Reshaping a minibinder for RecX

A methionine stands out from a helix of the regulatory protein RecX, offering a flexible, oily side chain in a stretch rich in lysine and arginine. It is part of the site covered by the 66-residue minibinder edited here. All structures are computed, and every effect on binding is estimated from those models rather than measured.

The RecX target sequence: MDTSKTYTVDEAKRKLEHYCAYQERCHKEVRQKLRDMGMIPEVIDHITVHLIEHNFLNEERFAKAFVRGKFRMKKWGKNRLVRELKFRAISKYSMDVALKEIDLDDYEQTLDDLVQKRIAQVKEPNVYKKKKKVADYLLYRGWESALVYDKINAYLK

The starting binder sequence: MRELSEEEKKKIEKLKKFLEKAPGFSEEEKELIVEYYELNERSLQNLEYSLKHPEEFYKYFKEMLE

Predicted structure:
Amino acid sequence: MDTSKTYTVDEAKRKLEHYCAYQERCHKEVRQKLRDMGMIPEVIDHITVHLIEHNFLNEERFAKAFVRGKFRMKKWGKNRLVRELKFRAISKYSMDVALKEIDLDDYEQTLDDLVQKRIAQVKEPNVYKKKKKVADYLLYRGWESALVYDKINAYLK
Amino acid sequence: MRELSEEEKKKIEKLKKFLEKAPGFSEEEKELIVEYYELNERSLQNLEYSLKHPEEFYKYFKEMLE
């Protein structure tokens, strides 16, 4: 197993091939992994190019997997997905391609289900305070303000 | 929703068997992980490799599900 903190360039290259094969990776985390292994910037660039050329590392593929996973598993809205992808230095092009993977009907249904569930959970007798608590929860998770309030207002007078 | 090849269906069966022993995941969460692999063709192609490293597998999906 991994018993050493010192790596040759070839060892680092093979380790990163495995790192990208375990799961999809973004460029930012690949570069950080190499820095943690003690690689200098020129070597990091060399290994990163190798990973891209051999299809171990692909920004668009990562972005799609990220969006598919986070939308389905954490129920994040697009504003949160964009913010998280930007934090990972994903290009606008790859973000746009990835966001198109979300089916529009699924997106609307997921928001509808979340709004109903959150309304049932929030114990607040004042309707305006209740709307704000429900909205704040969904806005934090990245759901668009107009969509959130349209759904809330449909269920709460 | 893409149609899975017979080879891919066999990989999904292996994944389901692996997940039967996976600690810390509910049955609903296991179904979401299966769905993830059904949607992510490259990840499914690499499945056997991922399953040989279960600690990284568990870490990834616990973070994805948080």

That methionine is RecX M73, and the binder's helices 2 and 4 lie against its helix. Binder helix 3 covers a neighboring patch around RecX Y22. Each mutant is compared with the baseline, the best design so far, which at first is the starting binder.

Mutant 1. Up, down or flat: what does S50→V do to binding? Prediction: down. In binder helix 3, S50 hydrogen bonds to the backbone of RecX Y22. Valine rests against Y22 but has no hydroxyl to offer, and the nonpolar contact apparently does not repay the lost bond. Serine stays.

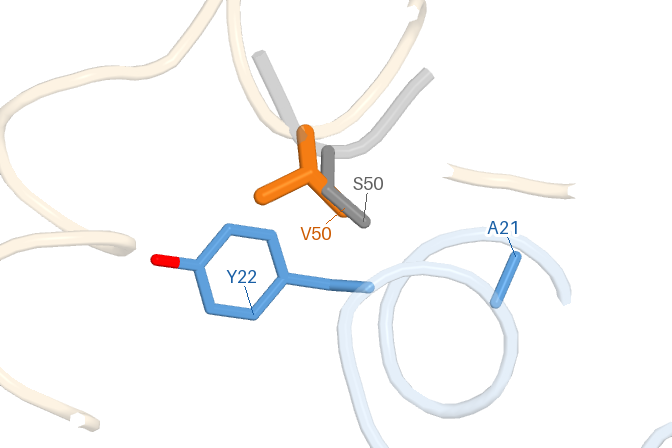
S50→V beside RecX A21 and Y22, with the old side chain in gray, the new one in orange and target residues in blue. Only one of the repeated predictions is pictured each time, with dashes for its possible hydrogen bonds; only those that persist from model to model count as bonds in the text.

Mutant 2. True or false: L32→Y + E35→H + H53→E costs the binder some binding? Prediction: true, a great deal. In helix 2, L32 touches RecX M73 and E35 forms a salt bridge with RecX R72, while the binder's loop residue H53 hydrogen bonds to RecX Y22. The mutant cannot be placed reliably on the target, so its contacts are unknown and no single edit takes the blame. All are dropped.

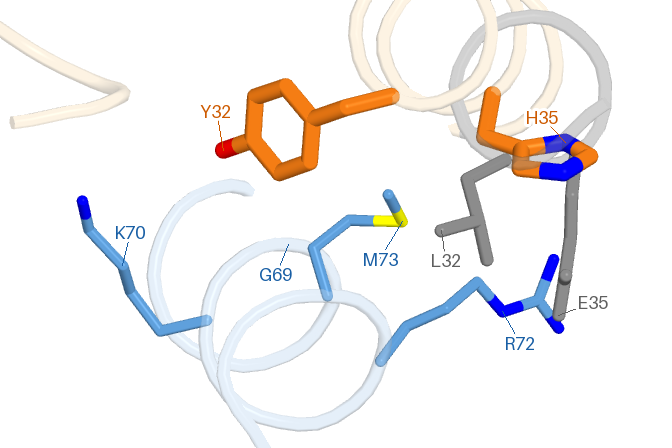
L32→Y and E35→H near RecX G69, K70, R72 and M73.

Mutant 3. Does L32→F weaken or strengthen binding? Prediction: it weakens it sharply. This edit alone leaves the model without a convincing complex. Leucine sits against RecX M73, and a larger, rigid ring may fit poorly between the helices in this design. The baseline is unchanged.

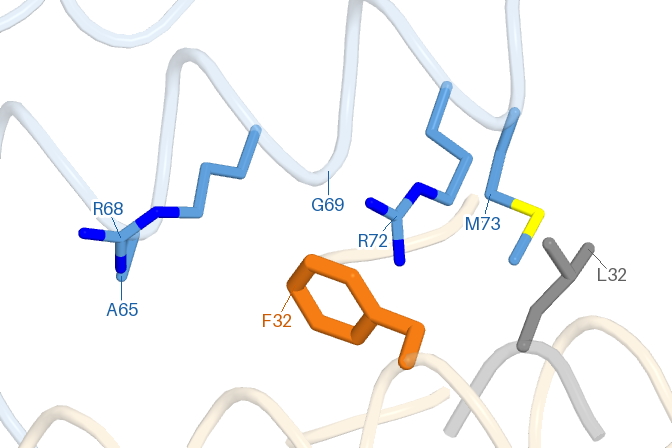
L32→F with RecX A65, R68, G69, R72 and M73.

Mutant 4. With Y36→F, would the binder hold RecX more firmly? Prediction: yes, more firmly. Either ring reaches from helix 2 to lie on RecX A65, G69 and M73. The edit removes only a hydroxyl, which is probably costly to bury against such a nonpolar patch. F36 enters the baseline.

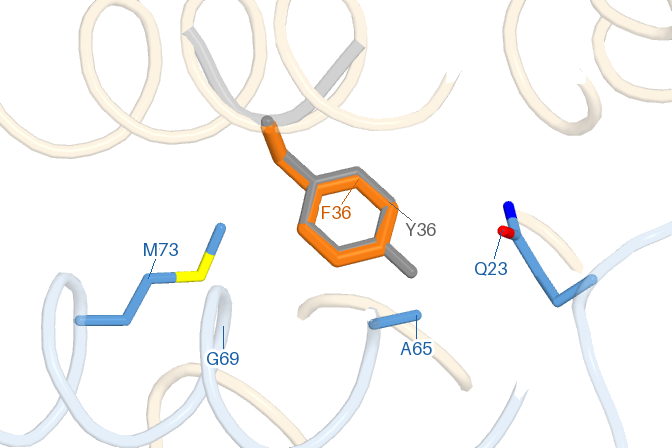
Y36→F with RecX Q23, A65, G69 and M73.

Mutant 5. Is binding up, down or flat after E63→M? Prediction: up. This helix 4 position hydrogen bonds to RecX K70 through its backbone both before and after, while the binder's E66 loses a backbone bond to RecX K74. These contacts do not explain the gain. M63 is carried forward.

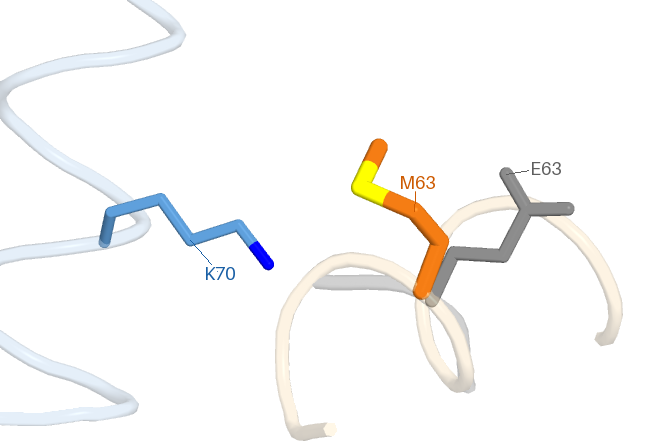
E63→M next to RecX K70.

Mutant 6. True or false: M63→V + L65→V + E66→K gives up some binding? Prediction: true, and the loss is large. In the baseline, the backbones of M63 and L65 bond to RecX K70 and K74 respectively, L65 leans on RecX M73, and the terminal E66 only grazes the target. No trustworthy complex emerges for the mutant. Valines may unsettle helix 4, and lysine adds positive charge near RecX's own lysines, but the effects cannot be separated. None is kept.

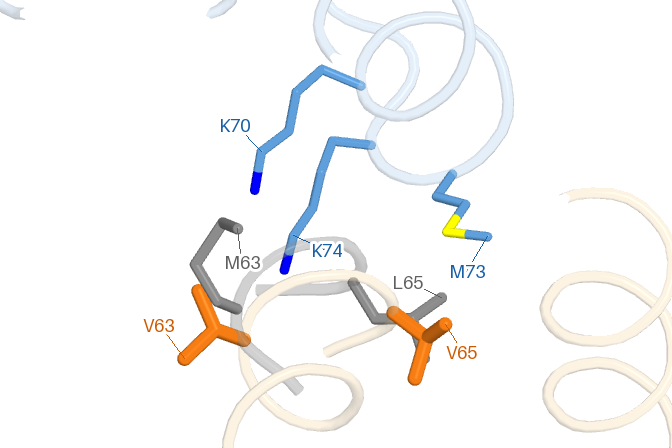
M63→V and L65→V near RecX K70, M73 and K74.

Mutant 7. Does E66→D strengthen binding or weaken it? Prediction: neither, it is about steady. The binder's last residue skims RecX K70, K74 and W76, and the shorter aspartate still skims the lysines. Keeping the same charge at such a loosely engaged position plausibly changes little. The baseline retains E66.

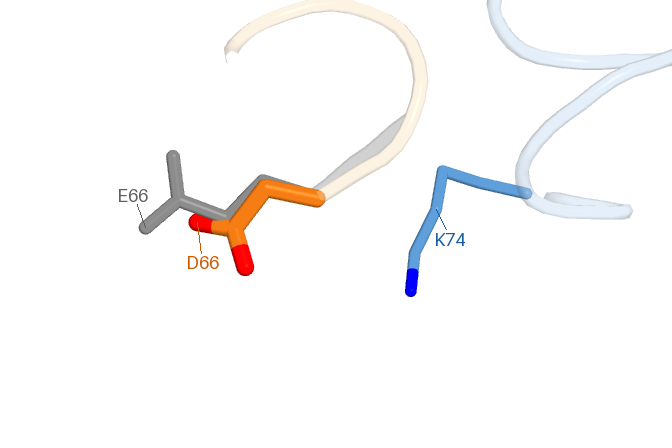
E66→D beside RecX K74.

Mutant 8. Would R42→Y + S43→L + L65→F give a firmer hold? Prediction: yes, it would. In helix 3, R42 bonds to the backbone of RecX N55 but lies against the similarly charged RecX R61. Y42 instead bonds to the backbone of RecX C20 and nestles among C20, A21, E24 and R61. L43 covers RecX Q23 and E24, which serine hardly reaches, and F65 keeps leucine's contact with RecX M73 but not its backbone bond to K74. Elsewhere, binder H53 gains a bond to RecX H18, and M63's backbone switches from RecX K70 to K74. Binder L32 eases off RecX M73, and Y37 loses its bond to RecX Q23. Less repulsion and fuller packing may explain the gain, and the edits join the baseline together.

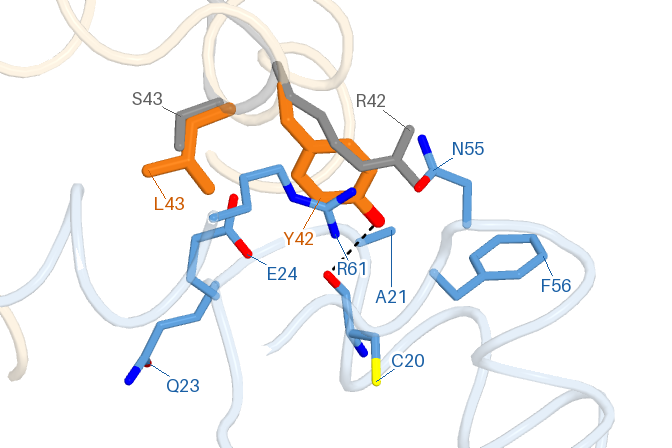
R42→Y and S43→L among RecX C20, A21, Q23, E24, N55 and R61.

Mutant 9. Up, down or flat for L32→Y + Y42→W + M64→Y? Prediction: far down. Y32 presses on RecX G69, R72 and M73, and Y64 keeps methionine's partners. W42 lies against RecX N55, F56 and R61, giving up the bond to C20, and the binder's H53 and M63 also lose hydrogen bonds. The added bulk may disturb the fit, though no edit is isolated. The mutant is set aside.

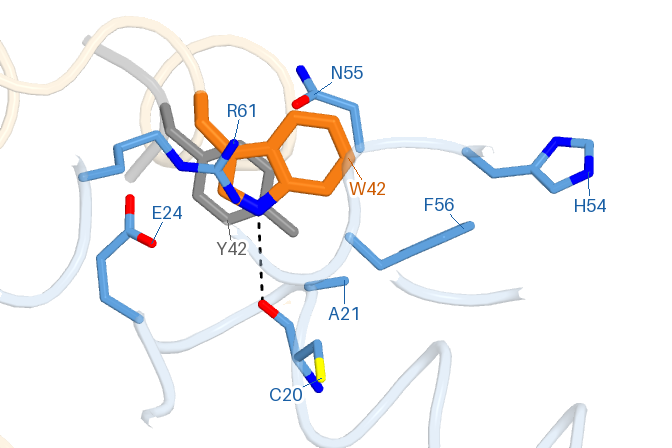
Y42→W with RecX C20, A21, E24, N55, F56 and R61.

Mutant 10. True or false: L39→Y costs binding? Prediction: false, binding is roughly retained. In helix 2, L39's backbone bond to RecX R68 gives way to tyrosine packing on that arginine. Binder N40 shifts its hydrogen bond from RecX R68 to E24 and leaves A65. Binder Y42 slips off RecX E24, while L32 settles on RecX R72 and M73. Gains and losses seem to cancel, and L39 stays.

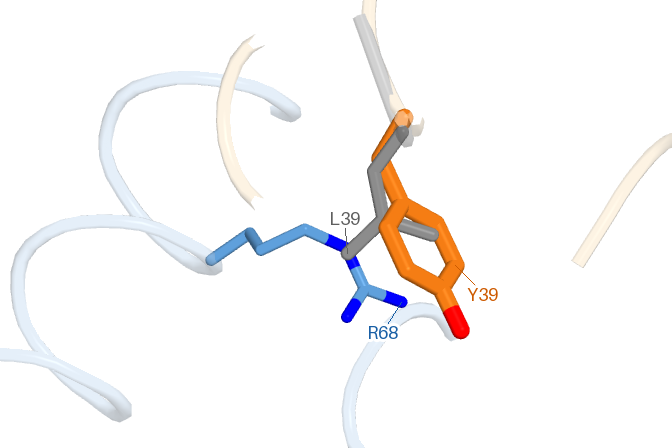
L39→Y next to RecX R68.

Mutant 11. Is binding weaker or stronger with M64→D? Prediction: weaker. From helix 4, M64 lies across RecX G69, K70 and M73. Aspartate gains a salt bridge to K70 and still touches M73, but no longer reaches G69. The long nonpolar side chain appears to be worth more here than a charge pair, so M64 remains.

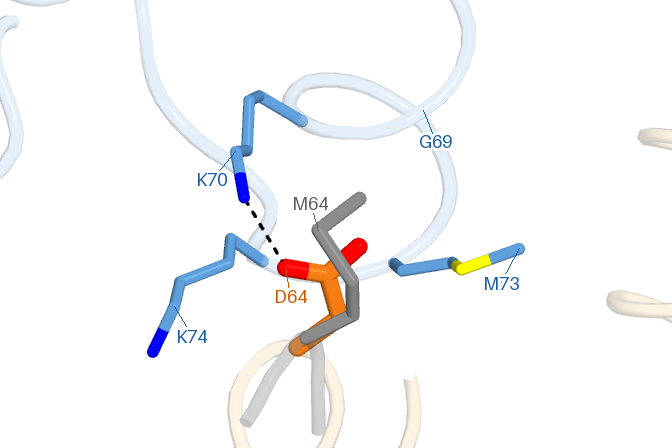
M64→D with RecX G69, K70, M73 and K74.

Mutant 12. Would the binder grip more tightly with Y42→R + Y60→F + M64→F? Prediction: no, far less tightly. R42 bonds to the backbones of RecX C20 and F56 and forms a salt bridge with E24, but brings positive charge back beside R61. In helix 4, F60 still meets RecX Q23, and F64 keeps methionine's partners. Repulsion may contribute, yet the contacts hardly account for so large a drop. The baseline stands.

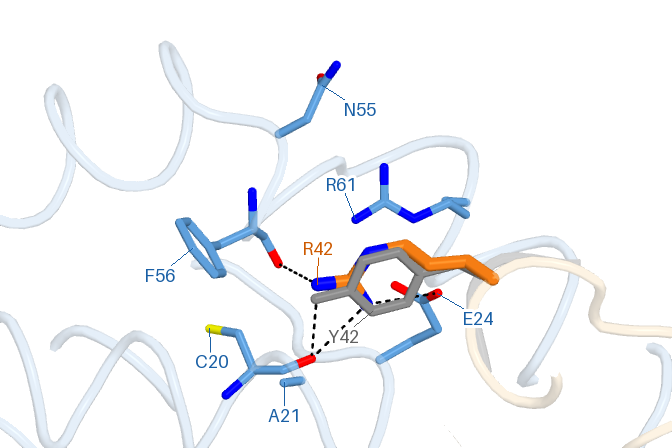
Y42→R with RecX C20, E24, F56 and R61.

Mutant 13. Does Y42→R + L43→S + M64→D send binding up, send it down or leave it flat? Prediction: steeply down. The binder shifts on the target. R42 leaves RecX C20 for F56 and the backbone of H54, S43 bonds to the backbone of RecX A21, and D64 trades methionine's packing for a backbone bond to RecX K70. Binder F36 loses RecX G69 and M73. New contacts, including a salt bridge from binder E28 to RecX K75, apparently cannot replace the lost packing. The edits are discarded.

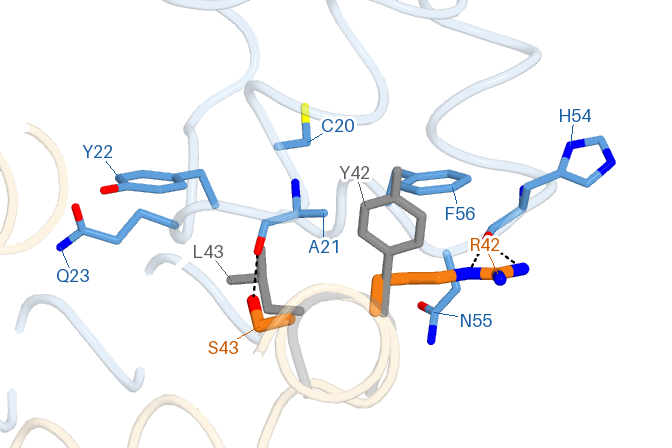
Y42→R and L43→S near RecX C20, A21, Q23, H54 and F56, with the old binder overlaid on the new pose.

Mutant 14. True or false: L32→E + Y42→A + Y49→A reduces binding? Prediction: true, severely. The alanines strip helix 3 of the Y42 ring, near RecX C20 and R61, and the Y49 ring, which covers RecX H18, A21 and Y22. Glutamate adds charge where L32 brushes RecX R72 and M73. Lost aromatic packing is a plausible cause, but there is no dependable structure to check. Nothing carries forward.

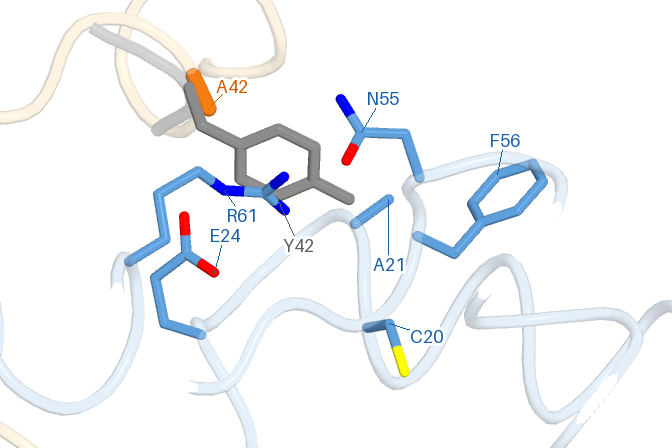
Y42→A with RecX C20, A21, E24 and R61.

Mutant 15. Does Y60→I weaken or strengthen the interaction? Prediction: it weakens it. Y60 rests on RecX Q23, and isoleucine touches RecX Y22 as well, but binder H53 loses its hydrogen bond to RecX H18. A branched side chain may support this corner less well than a flat ring, despite the added contact. Y60 is kept.

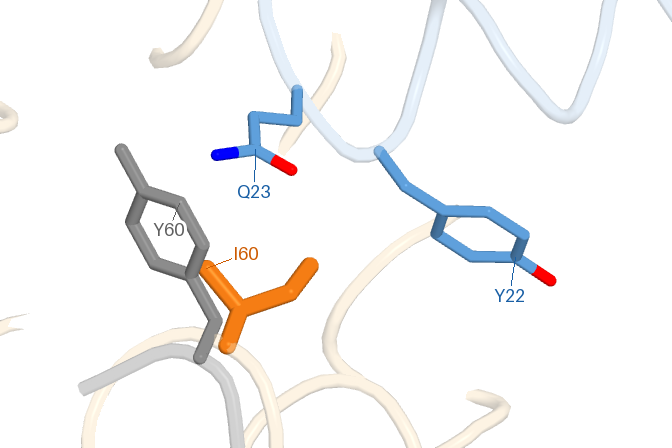
Y60→I beside RecX Y22 and Q23.

Mutant 16. With Y42→R alone, would the hold be firmer? Prediction: no, much less firm. The model finds no reliable placement once tyrosine's ring and its bond to RecX C20 are removed. This isolates Y42 as important to the current baseline. Repulsion from RecX R61 may play a part, though context matters too, since the starting binder docks with R42. Tyrosine stays.

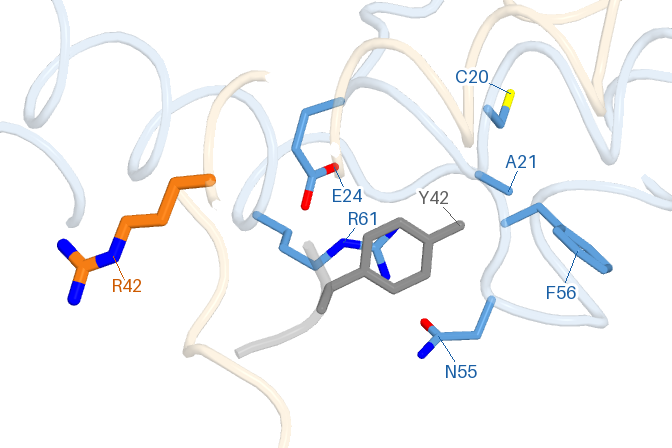
Y42→R near RecX C20, A21, E24 and R61, with the mutant overlaid on the baseline pose.

Mutant 17. Up, down or flat: where does N40→W take binding? Prediction: far down. N40, in the loop between binder helices 2 and 3, tucks against RecX A65 and hydrogen bonds to R68. With tryptophan, the binder's position becomes uncertain. The big ring probably cannot fit where the small amide does, and the edit is dropped.

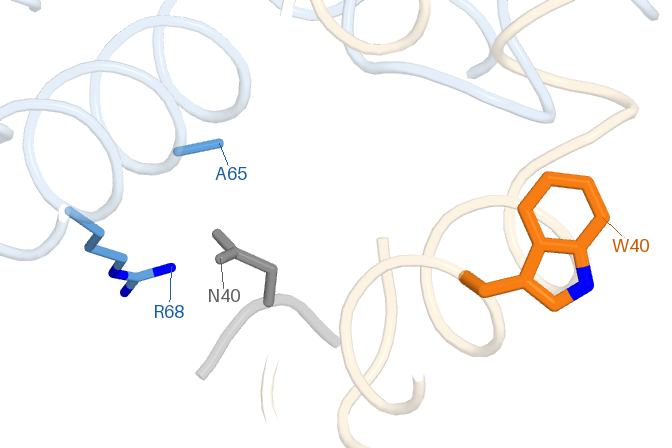
N40→W near RecX A65 and R68, with the mutant overlaid on the baseline pose.

Mutant 18. True or false: F65→S sacrifices some binding? Prediction: true, binding falls. At the end of helix 4, F65 lies on RecX M73, whereas serine scarcely reaches M73 or K74. Binder L32 and E35 pick up packing around RecX R72, but this seems not to replace the ring. F65 stays.

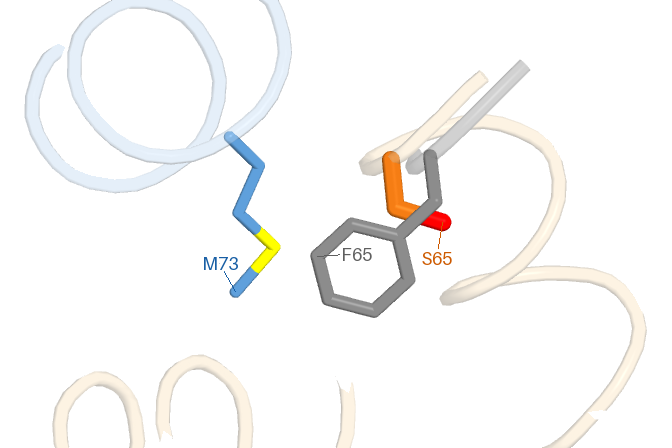
F65→S beside RecX M73.

The best design overall is mutant 8, which carries Y36→F + R42→Y + S43→L + E63→M + L65→F relative to the start. It is predicted to bind far better than the starting binder, and its interface is modelled with confidence.

The final binder sequence: MRELSEEEKKKIEKLKKFLEKAPGFSEEEKELIVEFYELNEYLLQNLEYSLKHPEEFYKYFKMMFE

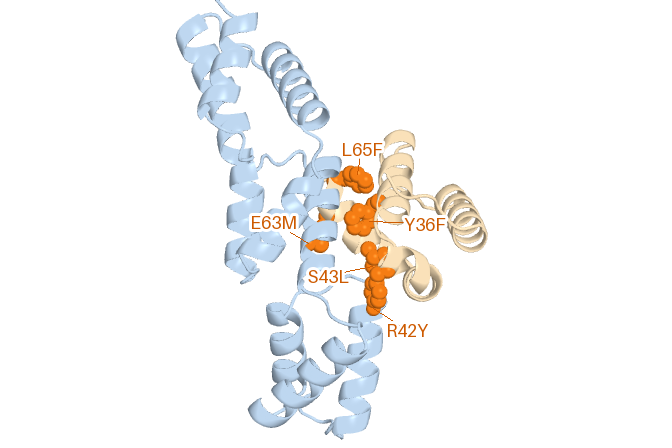
The whole final complex, with RecX in pale blue, the binder in pale orange and the side chains that differ from the start as orange spheres.

So what does RecX want from a binder? Around its A65, G69 and M73, the predictions favor nonpolar cover from binder F36, F61, M64 and F65. Phenylalanine does better than tyrosine at 36, and positions 64 and 65 prefer sizeable oily side chains to the short polar ones tried. Along the edge, the favored design pairs binder E35 with RecX R72 and the compact N40 with RecX R68. Methionine is preferred to glutamate at binder position 63, for reasons the contacts leave open.

On the patch from RecX H18 to E24, the predictions favor tyrosine at binder position 42, a neutral ring that can lie against RecX R61 while bonding to the backbone of C20. Binder L43, Y49 and Y60 add packing, and S50 and H53 supply hydrogen bonds, although L43, Y49 and H53 are never tested alone.

The models argue against aromatic bulk at binder position 32, tryptophan at 40, arginine at 42, valine at 50 and isoleucine at 60. They also caution against trading nonpolar packing for a salt bridge at 64, even on a surface so rich in positive charge.